# Shaping a minibinder against a PRC-barrel protein

The target is a PRC-barrel domain-containing protein from Alphaproteobacteria, and the sequence used here may be a single domain of it.

Target sequence: MTVTRSDYPESIENRLPVEETDRTISSDKVSGTSVYDAQDQKIGPIHCVMIDKYDGQVRYAVMSFGGFLGMGEQYHPLPWSVLRYDEKLGGYVVGIKKEALETGPSFGRDKMPAFDRAYGMGVYGHYGVPF

The binder is a 70-residue miniprotein.

Starting sequence: MTEEERKRAKAILEKEQKELKEKHPGVKAIFFSPNGAFINPDPNMSEEEAKEVRKLAEEAVKRAKEEAKQ

This is the structural model for those sequences.
């Protein structure tokens, strides 16, 4: 009997049976949830959320755009406060015109920002919401 | 989408992206999703021209999907 046969877990239950409730959503489920414009047209999925380490508040939903057919992709940090969950769509509506998203802060995978205070004030200032 | 359809659709979009950027130098980048397109216009580009390029890019997504199917 060797230790190598049991060096790592054999069985993995990676997912909880309930990933969202009436009021809450698991972090695993929020990734991949769609963002919609005011005309209920899908824009792109939430890639991840950036959560403040100390108070637990979600500071940004990082939406991805592009990537179709393996082509270029960009990430758009959105203040959580500009998103409204819509039960009929099963996702988040952003109350912002597409043009504002296009000209807003974005980054490629190779140039992630530090998400420091100055950056956050810039993002939130662009979308006109308090930081 | 089959692998062949995906390759054909990608080729159509790469060609369209190149042509749009050549005709509209104020467009720095174009990003395609299955449902639309974002452009990255220079600050000097008019909203009118930006809307036109976005519309053409979105139409290219639709056309690429249709033509890739034969």
């Amino acid at each position: 009997m060797t230790v190598t046969r049991s060096d790592y877990p054999e069985s993995i239950e990676n997912r909880l049976p309930v990933e969202e409730t009436d009021r809450t959503i698991s972090s695993d489920k929020v990734s991949g949830t769609s963002v919609y414009d005011a005309q209920d047209q899908k824009i792109g999925p939430i890639h991840c959320v950036m959560i403040d380490k100390y108070d637990g508040q979600v500071r940004y939903a990082v939406m991805s755009f592009g990537g179709f057919l393996g082509m270029g992709e960009q990430y758009h940090p959105l203040p959580w406060s500009v998103l409204r969950y819509d039960e009929k769509l099963g996702g988040y509506v952003v109350g912002i015109k597409k043009e504002a998203l296009e000209t807003g802060p974005s980054f490629g995978r190779d140039k992630m920002p530090a998400f420091d205070r100055a950056y956050g004030m810039g993002v939130y200032g662009h979308y006109g919401v308090p930081f | 989408m089959t692998e062949e359809e995906r390759k054909r659709a990608k080729a159509i979009l790469e060609k369209e992206q190149k042509e749009l950027k050549e005709k509209h130098p104020g467009v720095k980048a174009i990003f395609f999703s299955p449902n639309g397109a974002f452009i990255n216009p220079d600050p000097n580009m008019s909203e009118e021209e930006a809307k036109e390029v976005r519309k053409l890019a979105e139409e290219a997504v639709k056309r690429a999907k249709e033509e890739a199917k034969q």

The site on the target includes a greasy loop bearing F68, L69 and M71, strand residues such as F65 and H76, and a charged stretch from K97 to E102. All structures and changes in binding described here are computed, and none is measured. Each variant is made from and compared with the template, the best design up to that point. Replacements are always in the binder.

## The strands and their flanking helices

The first variant is F32->Y/F38->H. On the binder's first strand, F32 lies against target F68 and M71 and makes backbone hydrogen bonds with G67 and F68. On the second, F38 nestles among target I43, M63, F65, H76, K98, L101 and E102. The predicted effect is strongly negative. Y32 preserves its contacts, whereas H38 keeps only F65, H76 and E102. A polar ring probably suits this largely hydrophobic pocket poorly, although the pair cannot prove it.

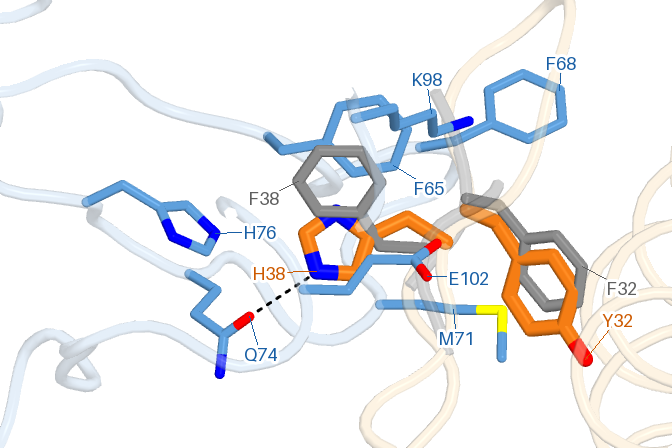
F38->H and F32->Y near target F65, F68, M71 and H76, with old side chains gray, new ones orange and target residues blue. The close-ups each come from a single predicted structure, whose polar contacts are dashed; the discussion ignores those that don't recur across predictions.

K10->L/F31->S changes a lysine of the first helix that rests on target L69 and M71, and a strand phenylalanine that covers target F65, G72, E73 and Q74. The variant ranks far worse, and no reliable binding mode emerges. Serine cannot cover the same surface as a ring, which is a plausible cause, but L10 may contribute.

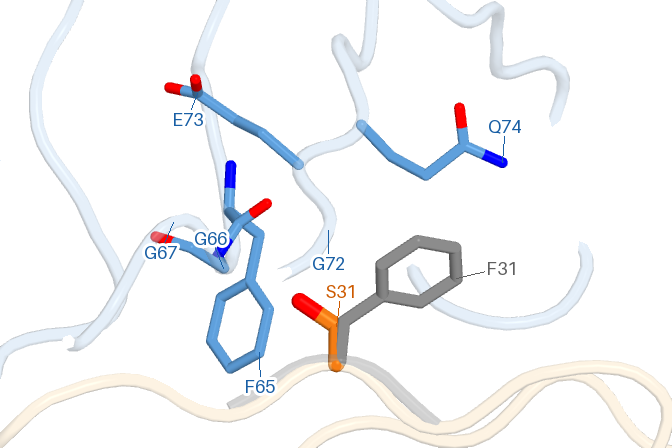
F31->S, overlaid on the template's pose, beside target F65, G72, E73 and Q74.

In R6->K/A50->I, the arginine leans on target L69, while the alanine, in the second helix, has no consistent partner. This variant outperforms the template in silico and takes its place. K6 still meets L69, and I50 grazes target E99, E102 and T103. Nearby, binder E47 gains a salt bridge to target K97, and binder E47 and K51 both settle against E99. The second helix may be better seated, though neither replacement can be credited alone.

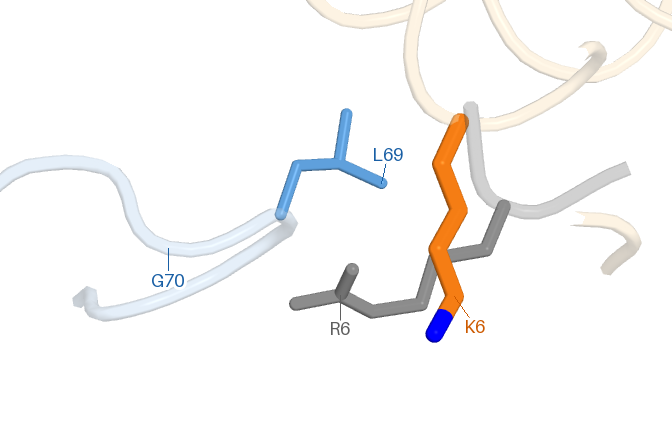
R6->K next to target L69 and G70.

Next comes F31->I/E47->D. F31 spans target F65 and G72 to Q74, and E47 bridges to K97 while lying against the like-charged E99. The predicted effect is large and negative, leaving the binder's placement uncertain. Branched isoleucine may be a poor substitute for a flat ring, or the shorter aspartate may fall short of K97.

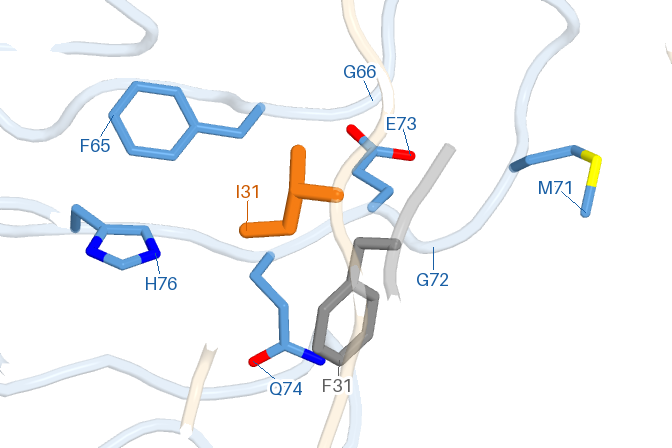
F31->I with target F65, M71, G72, E73 and Q74.

## The second strand

A37->L enlarges a residue that only brushes target F65 and E102. It ranks far worse, and the complex cannot be modelled with confidence. Since this is the only replacement, the likely lesson is that position 37 has little room, either against the target or within the binder's fold. Sparse contact need not mean free space.

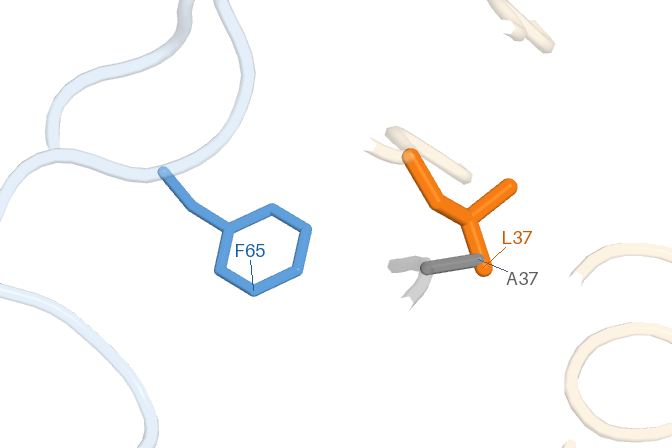
A37->L beside target F65, superimposed on the template's pose.

A9->E/A37->Q replaces the same alanine along with one in the first helix that lightly touches target L69. The variant underperforms badly in silico, with no dependable docking arrangement. Crowding at position 37 would explain this too, although a new charge beside the greasy loop could add to the cost.

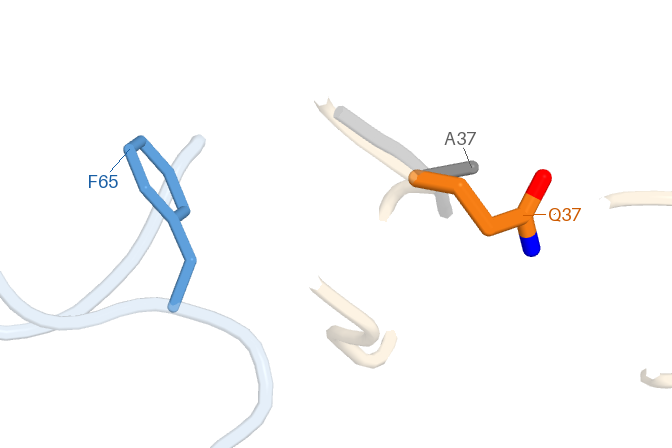
A37->Q near target F65.

F38->Y adds a hydroxyl to the ring in the pocket lined by target I43, M63, F65 and L101. The predicted effect is negative. Y38 hydrogen-bonds to the backbone of I43 and touches I43, F65 and E102, but loses M63, H76, K98 and L101. Binder S33 also leaves F65, while binder V61 gains F68. The new hydrogen bond apparently does not repay the disturbed packing.

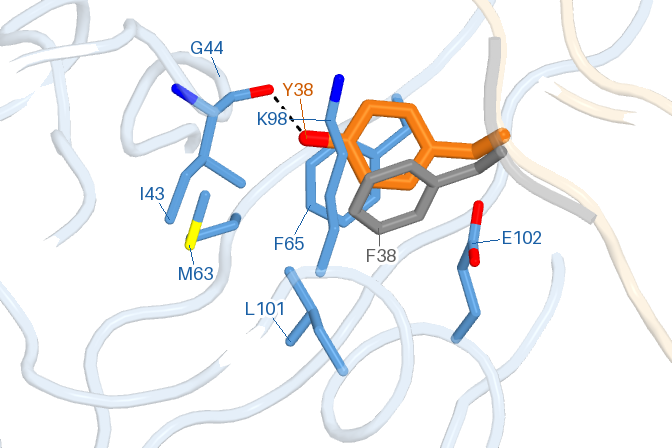
F38->Y among target I43, M63, F65, L101 and E102.

## The second helix and the charged patch

K51->E reverses the charge of a side chain lying against target E99. The variant ranks far below the template. E51 has no lasting contact with the target, and the salt bridge from binder E47 to target K97 disappears as well. Repulsion from E99 probably unsettles this part of the helix.

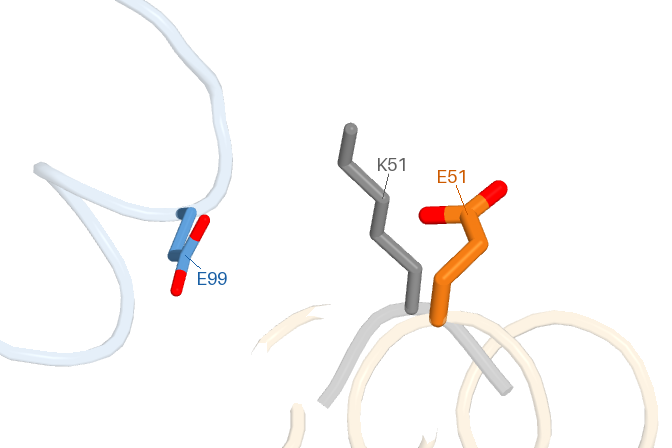
K51->E beside target E99.

N40->K/K51->R revisits that lysine on E99 and also changes a strand asparagine that just reaches target Q74. The predicted effect is positive, and this becomes the template. R51 stays against E99 and now forms a salt bridge with it, while K40 skims target Q74 and S106. A better-placed positive charge fits the result with glutamate at position 51, but K40 may share the credit.

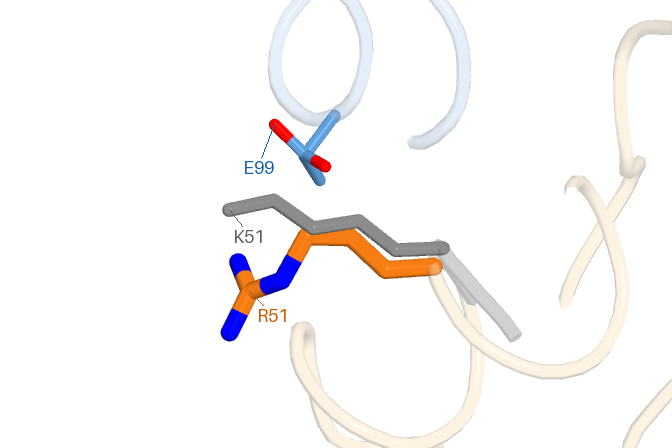
K51->R beside target E99.

## Around the hydrophobic loop

F32->Y is now made alone, at the residue that lies on target F68 and M71 and pairs with the loop's backbone. The ranking is essentially unchanged, so the template stays. Y32 keeps all these interactions, and binder A9 gains contact with target L69. The hydroxyl seems tolerated, which points to H38 as the likely liability in the first variant.

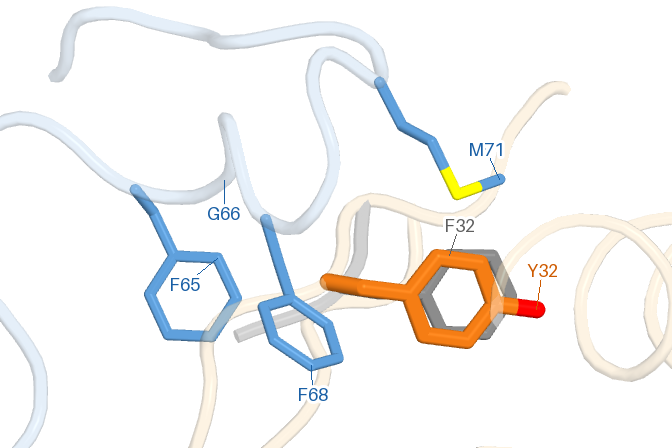
F32->Y with target F65, G66, F68 and M71.

P34->E replaces a loop proline that sits against target F68. The predicted effect is neutral, and proline is retained. E34 touches F68 too, suggesting that this contact does not require the proline ring.

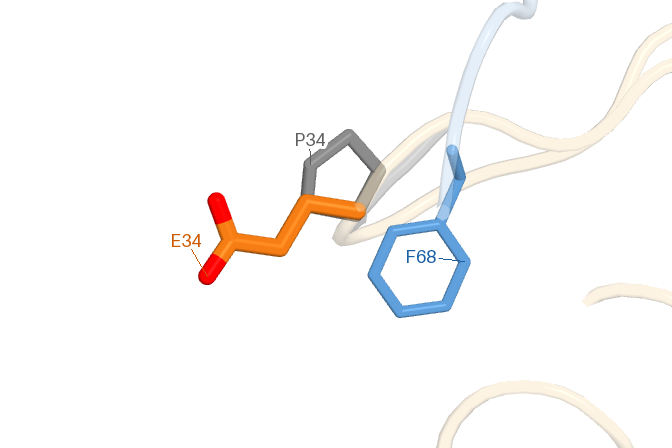
P34->E next to target F68.

Q17->V/P34->L changes the same proline together with a first-helix glutamine at the fringe of target M71. The pair underperforms in silico. L34 maintains the F68 contact, and V17 no longer reaches the target consistently. So small a change in contacts does not explain the decline, and either replacement could be responsible.

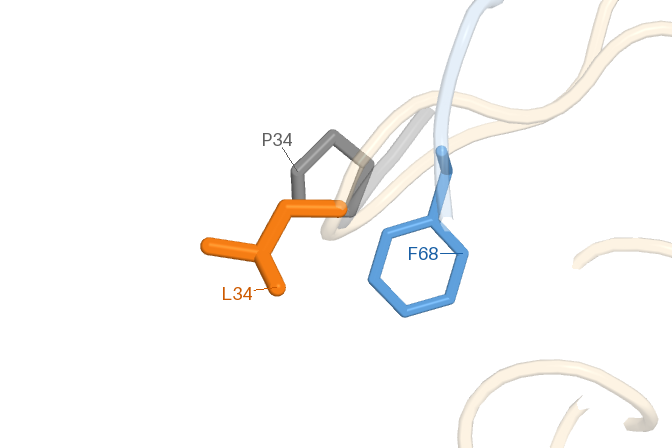
P34->L next to target F68.

## Where the second strand meets the helices

A37->Y/R54->K alters the alanine near target F65 and E102, and an arginine that rests on target K98 and forms salt bridges with E99 and E102. It ranks much worse, with no trustworthy model of the complex. Tyrosine probably overfills position 37, so little can be concluded about lysine at 54.

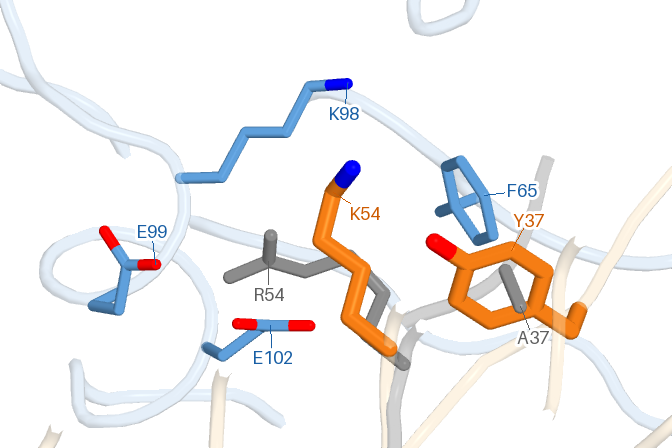
R54->K and A37->Y, laid onto the template's pose, with target F65, K98, E99 and E102.

K10->R/A37->R puts arginine in place of both the lysine on target L69 and M71 and the alanine beside F65. The predicted effect is strongly negative, and the binder again finds no well-defined position. The first replacement is conservative, making bulk at 37 the likelier cause.

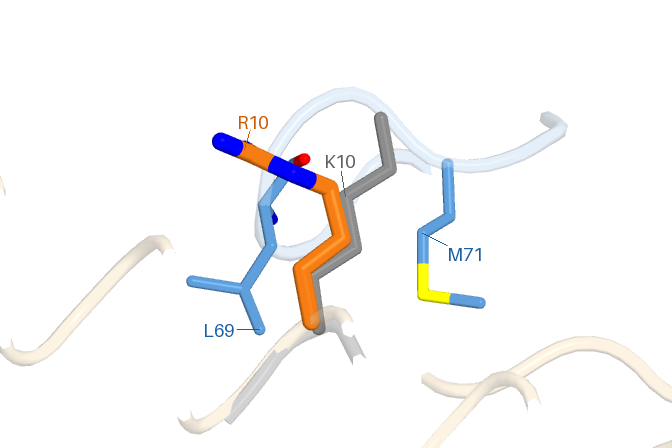
K10->R near target L69 and M71, shown on the template's pose.

A37->S/E47->D adds just a hydroxyl to that alanine and shortens the glutamate that bridges to target K97 and lies on E99. This variant falls far behind the template in silico, although it still docks. D47 loses the salt bridge and only grazes E99. The backbone of S37 hydrogen-bonds to target K98, and binder K40 bonds to S106. Binder F38 also meets K98, but so does the like charge of binder R54. The lost bridge is a plausible cause, though serine is not cleared.

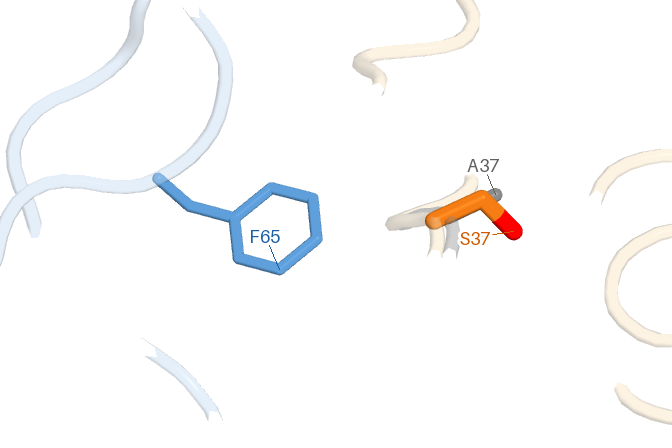
A37->S beside target F65.

## The pocket and its surroundings

F38->L exchanges the ring touching target I43, M63, F65, H76, L101 and E102 for a smaller aliphatic side chain. The variant ranks better and is adopted as the template. L38 contacts only F65, K98 and E102, but binder I39 and I50 now pack against target E102, and binder K40 hydrogen-bonds to S106. Histidine and tyrosine also gave up pocket contacts, yet both are polar rings. Leucine may succeed by staying nonpolar while letting its neighbors settle closer.

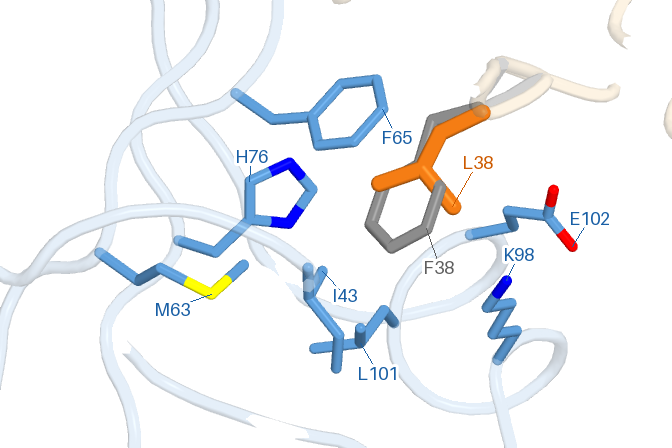
F38->L among target I43, M63, F65, K98, L101 and E102.

E47->Q/R54->M removes the charges that pair with target K97 and with E99 and E102, respectively. The predicted effect is sharply negative, and no convincing bound arrangement remains. The new side chains are similar in length to the old, so the missing salt bridges are the likely reason, though their separate shares are unknown.

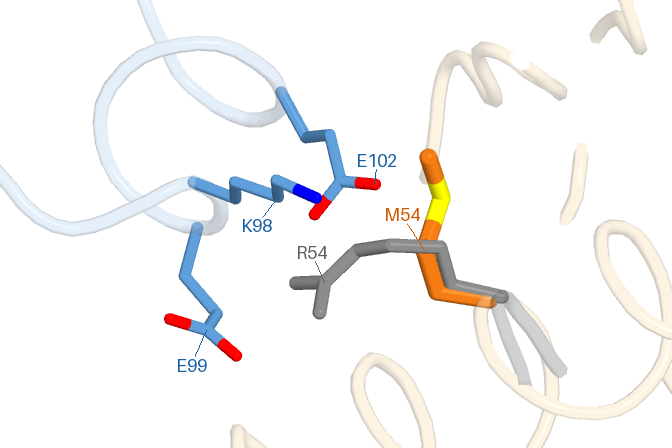
R54->M, placed on the template's pose, with target K98, E99 and E102.

L13->F/F32->S changes a helix residue and a strand residue that both lie on target F68 and M71. The variant ranks worse. F13 touches L69 and M71 instead, and S32 hydrogen-bonds to the backbone of F68 but loses the ring's packing and the bond to G67. Binder V61 gains F68, while binder K6, K10 and F31 lose L69, M71 and E73, respectively. The loop seems less well enclosed, through either replacement or both.

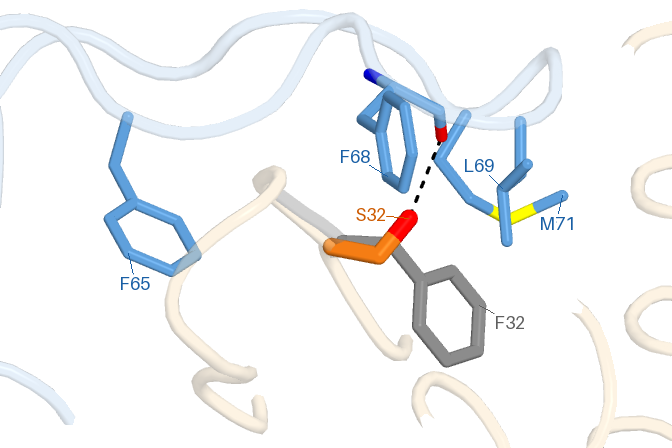
F32->S with target F65, F68, L69 and M71.

## The assembled interface

The best design carries R6->K/F38->L/N40->K/A50->I/K51->R. It ranks far better than the starting design, and its interface is predicted with confidence.

Final sequence: MTEEEKKRAKAILEKEQKELKEKHPGVKAIFFSPNGALIKPDPNMSEEEIREVRKLAEEAVKRAKEEAKQ

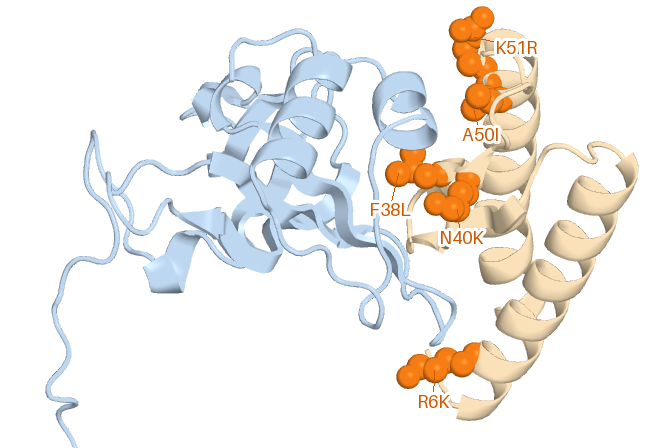
The whole final complex, with the target pale blue, the binder pale orange and side chains that differ from the start as orange spheres.

Against the target's loop and adjoining strands, the predictions favor broad nonpolar cover. Binder F31 lies across target F65 and G72 to Q74, and either phenylalanine or tyrosine at 32 covers F68 and M71 while its backbone pairs with the loop. Binder K6, K10 and L13 complete the enclosure, and position 34 accepts proline or glutamate. Variants lacking a ring at 31 or 32 rank worse, though each also carries a second replacement.

On the second strand, the predictions favor alanine at 37, where anything larger is best avoided. At 38 they prefer leucine to phenylalanine and disfavor polar rings.

Along the second helix, they favor complementary charges with long reach: binder E47 for target K97, E58 for K98, R51 for E99, and R54 for E99 and E102. Binder I50 adds packing on E102, and K40 on the neighboring strand bonds to S106. An acid at 51 is disfavored, as are the combinations that shorten E47 or neutralize both E47 and R54.